Researcher: An arginine, met by acidic binder side chains, stands out among the leucines of this site on D-inositol 3-phosphate glycosyltransferase from Microbulbifer.

The target sequence is: MFKIAIDARPLSSPTAGIGRYTRALVERLVHHDYEWYLYSHRPLVDESGLGSNVSIRTGSVRADSLSTLFAQAVFPVWARKDGIELFWSPRHHLPLLLGGAVAKVLTVHDLVWRHFPETMSRPGLLLERLLMPASIQSASSVIAVSNSTAEELRDAYPQECHKVTTVLEAPFLSPSQATSFGDYFLFLGTLEPRKNLQRLLEGYARYCSRVRAPLTLKICGAKGWGLPELERLLVQLGLEKKVELLGYLSDDALPGLYAGARALLMPSLYEGFGLPIVEAMSQGTPVLASRRGAMMEVAGDGGVLVDPESCEEIASALVTLSEDMSLVETLQEKASIRAGQFSWDNAAEQTLALFESLLSEHVTTTR

The starting minibinder is: DADLIDEFIDAFFNIVERFDDDDDDDDDDDEEEYEEALEVFLDALEKVLEKFPGNEDQLYKLIPKYFADRMGRLVDDDDN

In silico complex, binder last:
């Protein structure tokens, strides 16, 4: 029985993106007849429900800022002691000292360090600049979370392009009861440049000046620095009574929030997948998405596409979504159909098939 | 430059030794000690990255080799 290790550090922190991705796949993968090893720098948030074929190794490093260095130093030692035959990192870095006998799989969620290095902390940027390219070079296979991210990887690393396989993400949230037209616009995120909230708010201000009864904009996101700047921007634009700041909401509240929206607004400058798009569409909610990259790919015909750098296109799309109810009804139906094309069961099946292909090949060619 | 890569590797292993230390958990200043070691490591990493602009593909091949060589020297010192 083959032994597979997973970098489970995303399961040790309350995180949305990579943590949810890792949980969704691990939950499905560990039902298969392999010996699974979950490695982390500290205890997992929830170890319940894991079968007897799952072993867990954790360290005692409390500082998440050191977790990457812990993984680089300690995971290869654990993998050697456990006799690991395949190692999967569901985040951007593989332990570089795993050696050639271990088949290595890396998931790449985005290339933010190449597009928006200025938004990263110094430790994050420096480690990403070293470890992501080195991990791609050492990997047996690289999973990209969208075709757009796969194309970016092939363009950035042409000598490694044969390693890149797309495995799409999917929605996490269970459908809520559908199906009104919704009475607000929804944005998830904070005032970070990649999410483009400033241009969204400028477009929304134009929209509000053009319609008699503008829909409220609800902003939901993680707490962080930039909130006082967001509040000042709302005052400058005269939007403090039109925009509702929800802060952070639990997973239980999110389905209703998405389902109650007229549209999810995601005019990001860059995304590796754009998970909120598929979450909104899984609730029957259309999207306003950027006409570029993964956002265009994922939205399909379930939304209105805009140039994210054009406040005017954003405003015009908001007017249309507010006033053209025939279009909104059509987009709601198309969003539901589009969302059905994404499945964690399919993602797990494709991921497992990749593991099995590598284990078969690696055993026969290297040993 | 081999000296810069060796300094980077030294800073890395200096942090690694702190992970495996069997000291008591009474020391509330452990976070500050880690921050200082991390800053030394990041400074060394930045020097390596600045030295290899436009040639980073070769750097990505060299770093694992230097790590493996360091681990090999540690094994050889274990009375084999």
């Amino acid at each position: 029985m083959f032994k597979i290790a997973i970098d489970a550090r995303p399961l040790s922190s309350p995180t949305a993106g990579i943590g949810r991705y890792t949980r969704a796949l691990v939950e499905r993968l560990v039902h298969h007849d392999y010996e699974w090893y979950l490695y982390s720098h500290r205890p997992l948030v929830d170890e319940s429900g894991l079968g007897s074929n799952v072993s867990i190794r954790t360290g005692s490093v409390r500082a998440d800022s050191l977790s990457t260095l812990f993984a680089q130093a300690v995971f290869p030692v654990w993998a050697r002691k456990d006799g690991i035959e395949l190692f999967w990192s569901p985040r951007h870095h593989l332990p570089l000292l795993l050696g050639g006998a271990v088949a290595k799989v890396l998931t790449v969620h985005d290339l933010v360090w190449r597009h928006f290095p200025e938004t990263m902390s110094r430790p994050g940027l420096l480690l990403e600049r070293l470890l992501m390219p080195a991990s791609i070079q050492s990997a047996s296979s690289v999973i990209a979370v969208s075709n757009s991210t796969a194309e970016e990887l092939r363009d950035a690393y042409p000598q490694e392009c044969h390693k890149v396989t797309t495995v799409l993400e999917a929605p996490f949230l269970s459908p809520s009861q559908a199906t009104s037209f919704g009475d607000y616009f929804l944005f998830l995120g904070t005032l970070e440049p990649r999410k483009n909230l400033q241009r969204l708010l400028e477009g929304y201000a134009r929209y509000c000046s053009r319609v008699r009864a503008p829909l409220t904009l609800k902003i939901c996101g993680a707490k962080g620095w930039g909130l006082p700047e967001l509040e000042r921007l709302l005052v400058q634009l005269g939007l403090e009574k039109k925009v509702e700041l929800l802060g952070y909401l639990s997973d239980d509240a999110l389905p209703g929030l998405y389902a109650g929206a007229r549209a999810l607004l995601m005019p990001s400058l860059y995304e590796g997948f754009g998970l909120p798009i598929v979450e909104a569409m899984s609730q029957g909610t259309p999207v306003l998405a950027s006409r570029r990259g993964a956002m265009m790919e994922v939205a399909g015909d379930g939304g209105v596409l805009v140039d994210p750098e054009s406040c005017e296109e954003i405003a015009s799309a908001l007017v249309t979504l507010s006033e053209d109810m025939s279009l909104v009804e059509t987009l709601q139906e198309k969003a539901s159909i589009r969302a059905g094309q994404f499945s964690w069961d399919n993602a797990a099946e494709q991921t497992l098939a990749l593991f099995e292909s590598l284990l078969s090949e690696h055993v026969t060619t290297t040993r | 430059d081999a000296d810069l890569i060796d300094e980077f590797i030294d800073a890395f292993f200096n942090i690694v030794e702190r992970f495996d230390d069997d000291d008591d958990d009474d020391d509330d200043d452990d976070e500050e000690e880690y921050e200082e070691a991390l800053e030394v490591f990041l400074d060394a990493l930045e020097k390596v990255l600045e030295k290899f602009p436009g040639n980073e593909d070769q750097l990505y091949k060299l770093i694992p080799k230097y790590f493996a060589d360091r681990m090999g020297r540690l094994v050889d010192d274990d009375d084999n």

Modeller: That is the target's Arg122, which forms salt bridges with the binder's Glu39, Asp43 and Glu46. Elsewhere the binder's three helices mostly cover nonpolar surface. Every structure and binding effect here comes from calculation, with no measurement behind it.

Researcher: The first trial gives the binder methionine in place of Asp1, glutamate in place of Asp6, methionine in place of Ile9 and arginine in place of Tyr60. What happens?

Modeller: The set is computed to be unfavorable, so the start remains the incumbent, our best design so far. Only Tyr60, on helix 3, has steady contacts to lose: it lies against the target's Leu130, Pro133 and Ala134 and hydrogen-bonds to the backbone of Arg129. Arginine may suit that nonpolar patch poorly, but the variant cannot be placed reliably.

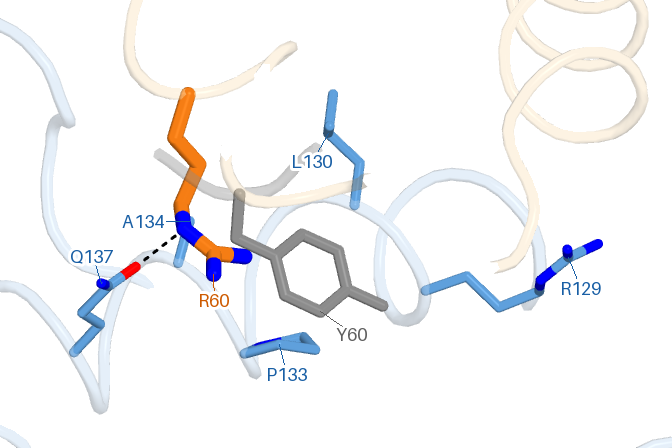
Arginine (orange) in place of the binder's Tyr60 (gray), with target residues including Arg129, Leu130, Pro133 and Ala134 in blue. These views use one predicted model apiece and draw its polar contacts as dashes; only those that persist from model to model count as bonds in the text.

Researcher: What about phenylalanine in place of Leu38, on helix 2?

Modeller: That is computed to be favorable and joins the incumbent. The leucine touches the target's Leu66, while the ring reaches Pro123 as well. A larger, flat side chain probably fills the space between them better.

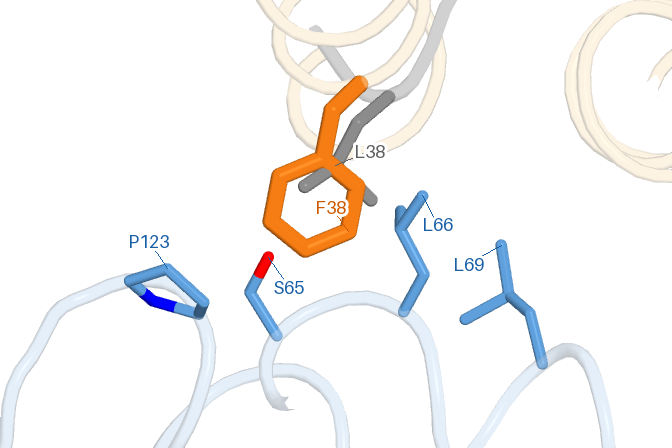
Phenylalanine in place of Leu38, beside the target's Ser65, Leu66, Leu69 and Pro123.

Researcher: And isoleucine in place of Pro64 with phenylalanine in place of Leu74, both on helix 3?

Modeller: Together they are computed to be favorable, and both are carried forward. Isoleucine meets the target's Leu96 just as proline does, and binder position 74 has no steady contact either way, so the contacts leave the gain unexplained. Removing proline, which lacks a backbone hydrogen-bond donor, may steady the helix, though neither substitution is tested alone.

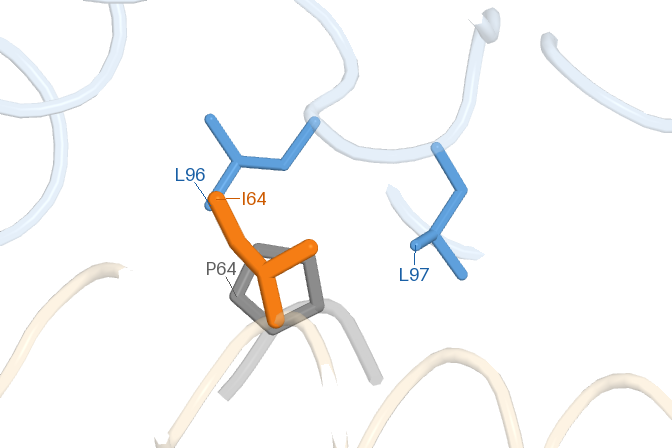
Isoleucine in place of Pro64, near the target's Leu96 and Leu97.

Researcher: Next come lysine in place of Asp27, phenylalanine in place of Tyr34, valine in place of Asp57 and leucine in place of Tyr60.

Modeller: This trial is computed to be strongly unfavorable, and the incumbent stays. In the binder's loop, lysine turns a salt bridge with the target's Arg62 into a meeting of like charges. Position 34 still rests on the target's Leu66. Valine trades a hydrogen bond to the target's Gln137 for contact with Ala134, while leucine leaves the target's Pro133 and Ala134, keeps Leu130 and gains Leu96. The binder also sits differently, so blame is hard to assign.

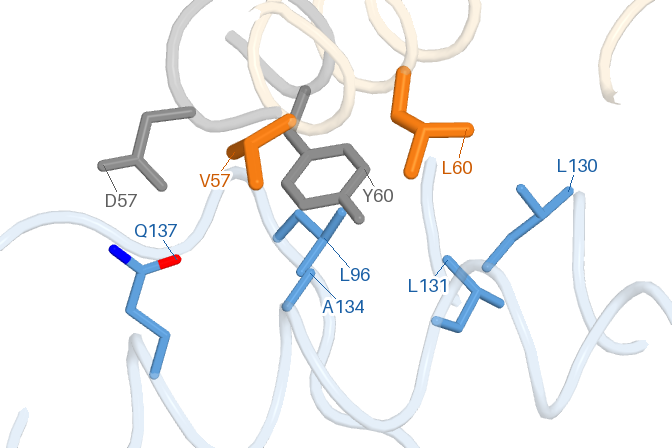
Leucine in place of Tyr60 and valine in place of Asp57, with the old binder overlaid on the new pose, near the target's Leu96, Leu130, Ala134 and Gln137.

Researcher: How about leucine in place of Phe41, phenylalanine in place of Tyr60, leucine in place of Phe67 and leucine in place of Met71?

Modeller: The combination is computed to be very unfavorable and is dropped. In the incumbent, Phe41 covers the target's Leu69 and Leu127, Tyr60 holds its usual patch, and Phe67 and Met71 share the target's Leu97. The variant has no dependable pose. Since all the replacements are hydrophobic, shape and size presumably matter too.

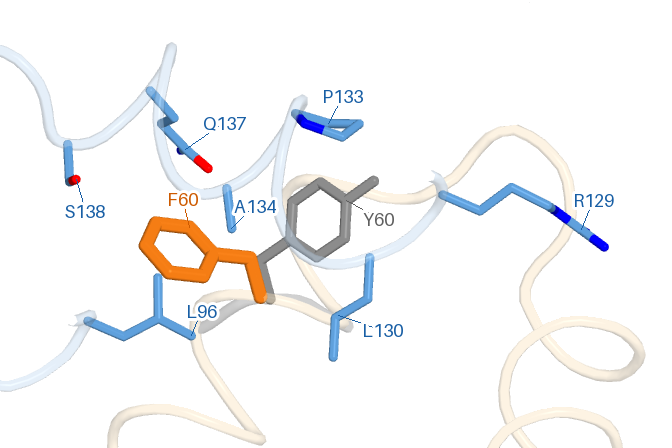
Phenylalanine in place of Tyr60, among target residues including Leu130, Pro133 and Ala134.

Researcher: On helix 2, what do tyrosine in place of Glu39 and glutamate in place of Leu49 do?

Modeller: They are computed to be strongly unfavorable, and neither is kept. Glu39 pairs with the target's Arg122, and Leu49 lies on the target's Leu126, Arg129 and Leu130. No trustworthy complex emerges, but losing a salt bridge and putting charge against leucines could both be costly.

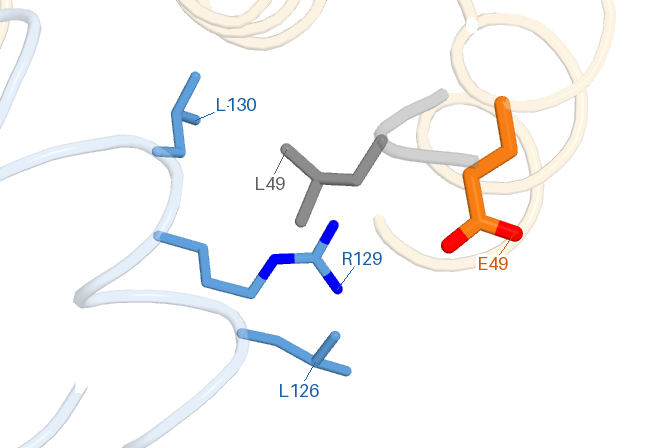
Glutamate in place of Leu49, overlaid on the earlier pose beside the target's Leu126, Arg129 and Leu130.

Researcher: And on the same helix, arginine in place of Glu31 with lysine in place of Leu49?

Modeller: This pair is also computed to be very unfavorable and is discarded. Glu31 has no steady contact, so suspicion falls on position 49, although the variant's placement is uncertain. Both charges fare badly there, each alongside another substitution, which suggests that the target's Leu126 and Leu130 need a nonpolar partner.

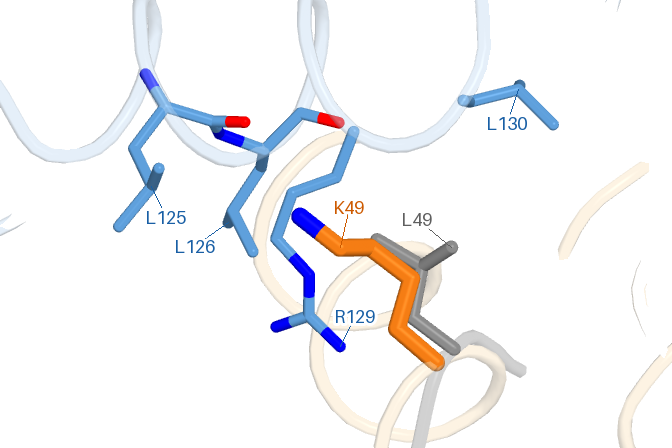
Lysine in place of Leu49, overlaid on the earlier pose near the target's Leu125, Leu126, Arg129 and Leu130.

Researcher: What of tyrosine in place of Phe38?

Modeller: It is computed to be about neutral, so phenylalanine stays. Both rings touch the target's Leu66 and Pro123, and tyrosine adds Leu69 and a hydrogen bond to the backbone of Ser65. That bond may only repay the cost of taking the hydroxyl out of water.

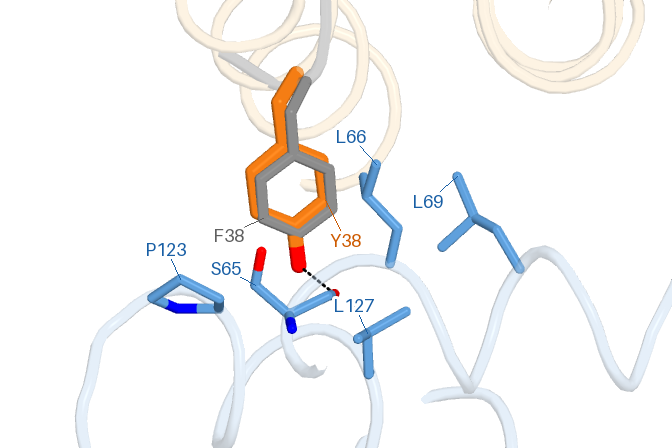
Tyrosine in place of Phe38, with the target's Ser65, Leu66, Leu69 and Pro123.

Researcher: On helix 1, how do methionine in place of Phe8 and glutamate in place of Phe19 fare?

Modeller: They are computed to be unfavorable by a wide margin, leaving the incumbent unchanged. Phe8 rests on the target's Leu130, and Phe19 nestles among the target's Val61, Leu66 and Phe70. Burying a carboxylate there would probably be expensive, but the variant has no reliable pose, and methionine may contribute.

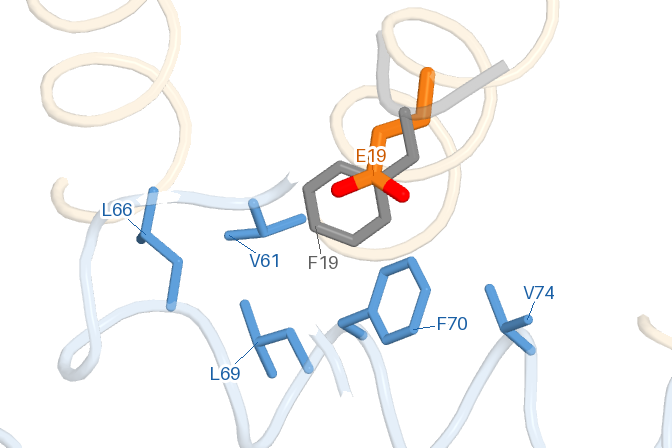
Glutamate in place of Phe19, near the target's Val61, Leu66, Leu69 and Phe70.

Researcher: Now take serine in place of Asp27, methionine in place of Phe67, alanine in place of Val75 and tyrosine in place of Asp78.

Modeller: Computed to be favorable, this variant becomes the incumbent. Serine gives up the salt bridge to the target's Arg62, and methionine keeps the target's Leu97 but loses Gln72. Further along helix 3, alanine settles against the target's Val77, which valine only grazes, and tyrosine makes a new contact with the target's Val74. The binder's Phe74 now engages the target's Ala73, Val74 and Val77. This wider nonpolar coverage plausibly outweighs the losses, though no single substitution can take the credit.

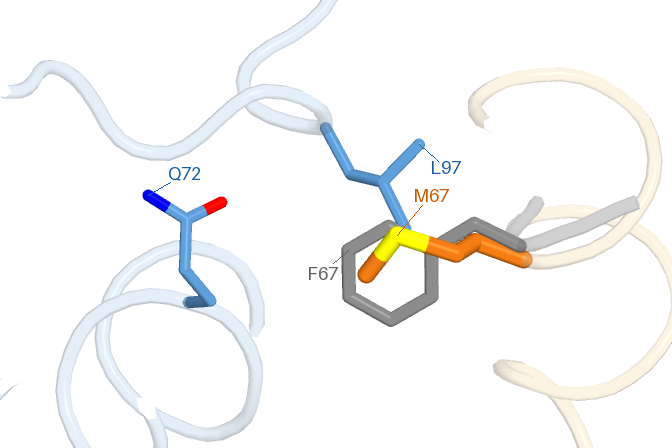
Methionine in place of Phe67, beside the target's Gln72 and Leu97.

Researcher: What happens with tryptophan in place of Phe41 and tryptophan in place of Leu45, on helix 2?

Modeller: The result is computed to be strongly unfavorable and is set aside. Trp41 adds the target's Leu130 to Leu69 and Leu127, while Trp45 loses the target's Leu127 and hydrogen-bonds to the backbone of Leu126. Polar contacts with the target's Arg129 appear elsewhere, but the binder's Phe38 lifts off the target's Leu66, and Leu49 off the target's Leu126 and Leu130. The bulky rings seem to prop their neighbors away.

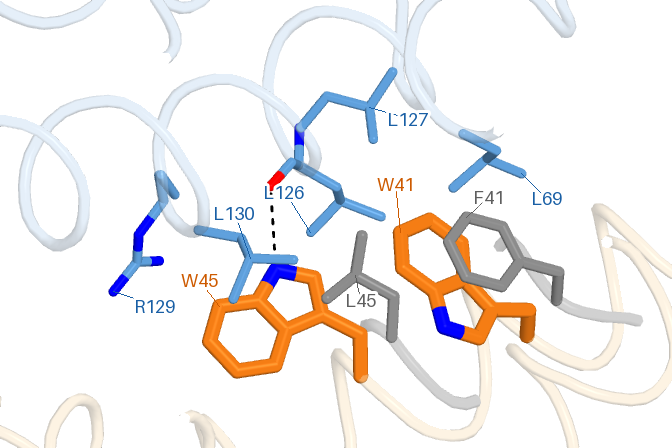
Tryptophan in place of both Leu45 and Phe41, with the target's Leu69, Leu126, Leu127 and Leu130.

Researcher: And valine in place of Phe19, asparagine in place of Asp24, tyrosine in place of Asp25 and asparagine in place of Leu42?

Modeller: These are computed to be very unfavorable, and none is retained. The loop aspartates merely brush the target near Arg62, whereas Phe19 fills its nonpolar patch and Leu42 covers the target's Pro123 and Leu126. Shrinking one and making the other polar are the likelier causes, though there is no credible pose to check.

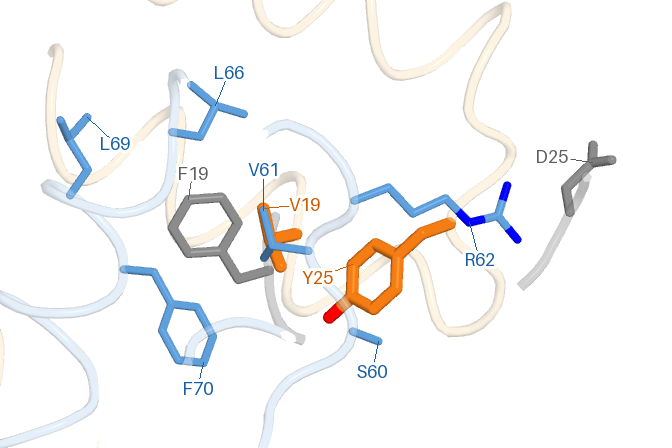
Valine in place of Phe19 and tyrosine in place of Asp25, overlaid on the earlier pose near the target's Val61, Arg62, Leu66 and Phe70.

Researcher: What about arginine in place of Ala68, on helix 3?

Modeller: Its effect is computed to be roughly neutral, and alanine stays. Either side chain only skims the target's Leu97. The binder's Phe74 loses the target's Val74, and Ala75 loses the target's Val77, without evident cost.

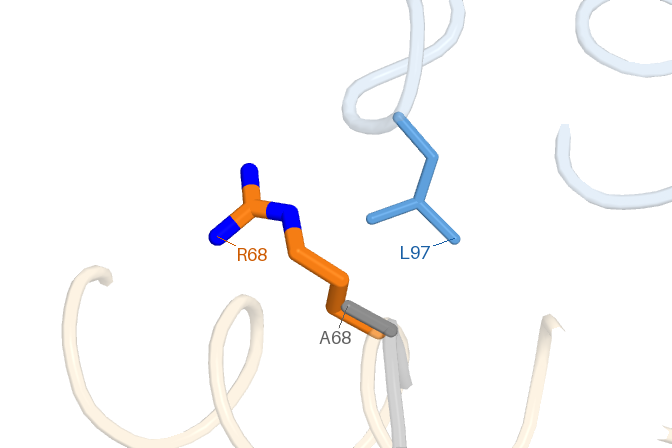
Arginine in place of Ala68, near the target's Leu97.

Researcher: And arginine in place of Ala37 with valine in place of Ile64?

Modeller: That pair is computed to be about neutral too, so the incumbent holds. Position 37, on helix 2, has no steady contact before or after. The shorter valine keeps the target's Leu97 but loses Leu96, perhaps offset by the binder's Asp57 and Tyr60 settling against the target's Gln137.

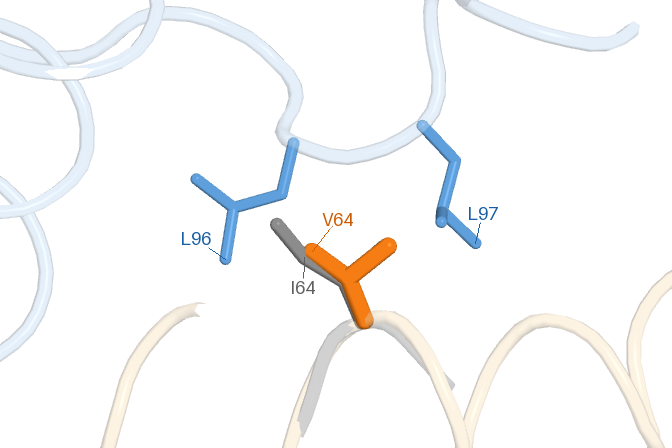
Valine in place of Ile64, beside the target's Leu96 and Leu97.

Researcher: Which design is best overall?

Modeller: The one from the tenth trial, computed to be far more favorable than the start, with a confidently predicted interface. It carries Ser27, Phe38, Ile64, Met67, Phe74, Ala75 and Tyr78.

Its sequence is: DADLIDEFIDAFFNIVERFDDDDDDDSDDDEEEYEEAFEVFLDALEKVLEKFPGNEDQLYKLIIKYMADRMGRFADDYDN

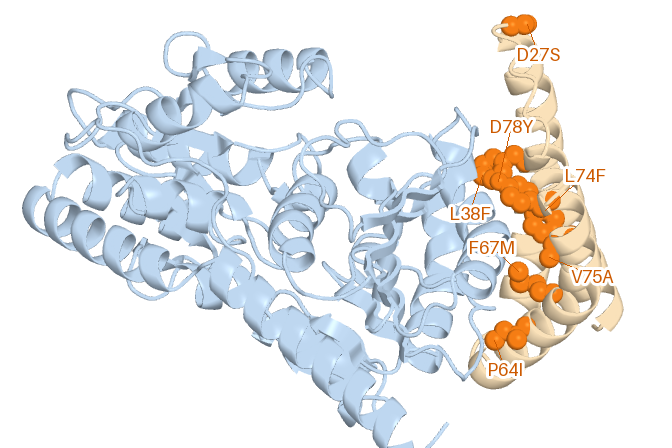
The final complex, with the target pale blue, the binder pale orange and side chains that differ from the start as orange spheres.

Researcher: So what does this target want from a binder?

Modeller: The predictions favor broad, well-fitted nonpolar coverage. On helix 1, the binder's Phe8, Phe12 and Phe19 supply rings for the target's Leu130, Leu69 and Phe70. Helix 2 does best with an aromatic at 38, phenylalanine at 41 and leucines at 42, 45 and 49, and retains acids facing the target's Arg122. On helix 3, they favor keeping Tyr60 over the target's Leu130 and Pro133, a branched hydrophobe at 64, methionines near the target's Leu97, and Phe74, Ala75 and Tyr78 around the target's Val74 and Val77.

They weigh against charge at binder positions 19 and 49, a small side chain at 19, polarity at 42, paired tryptophans at 41 and 45, and replacing Tyr60, though each of those warnings rests on substitutions made in combination.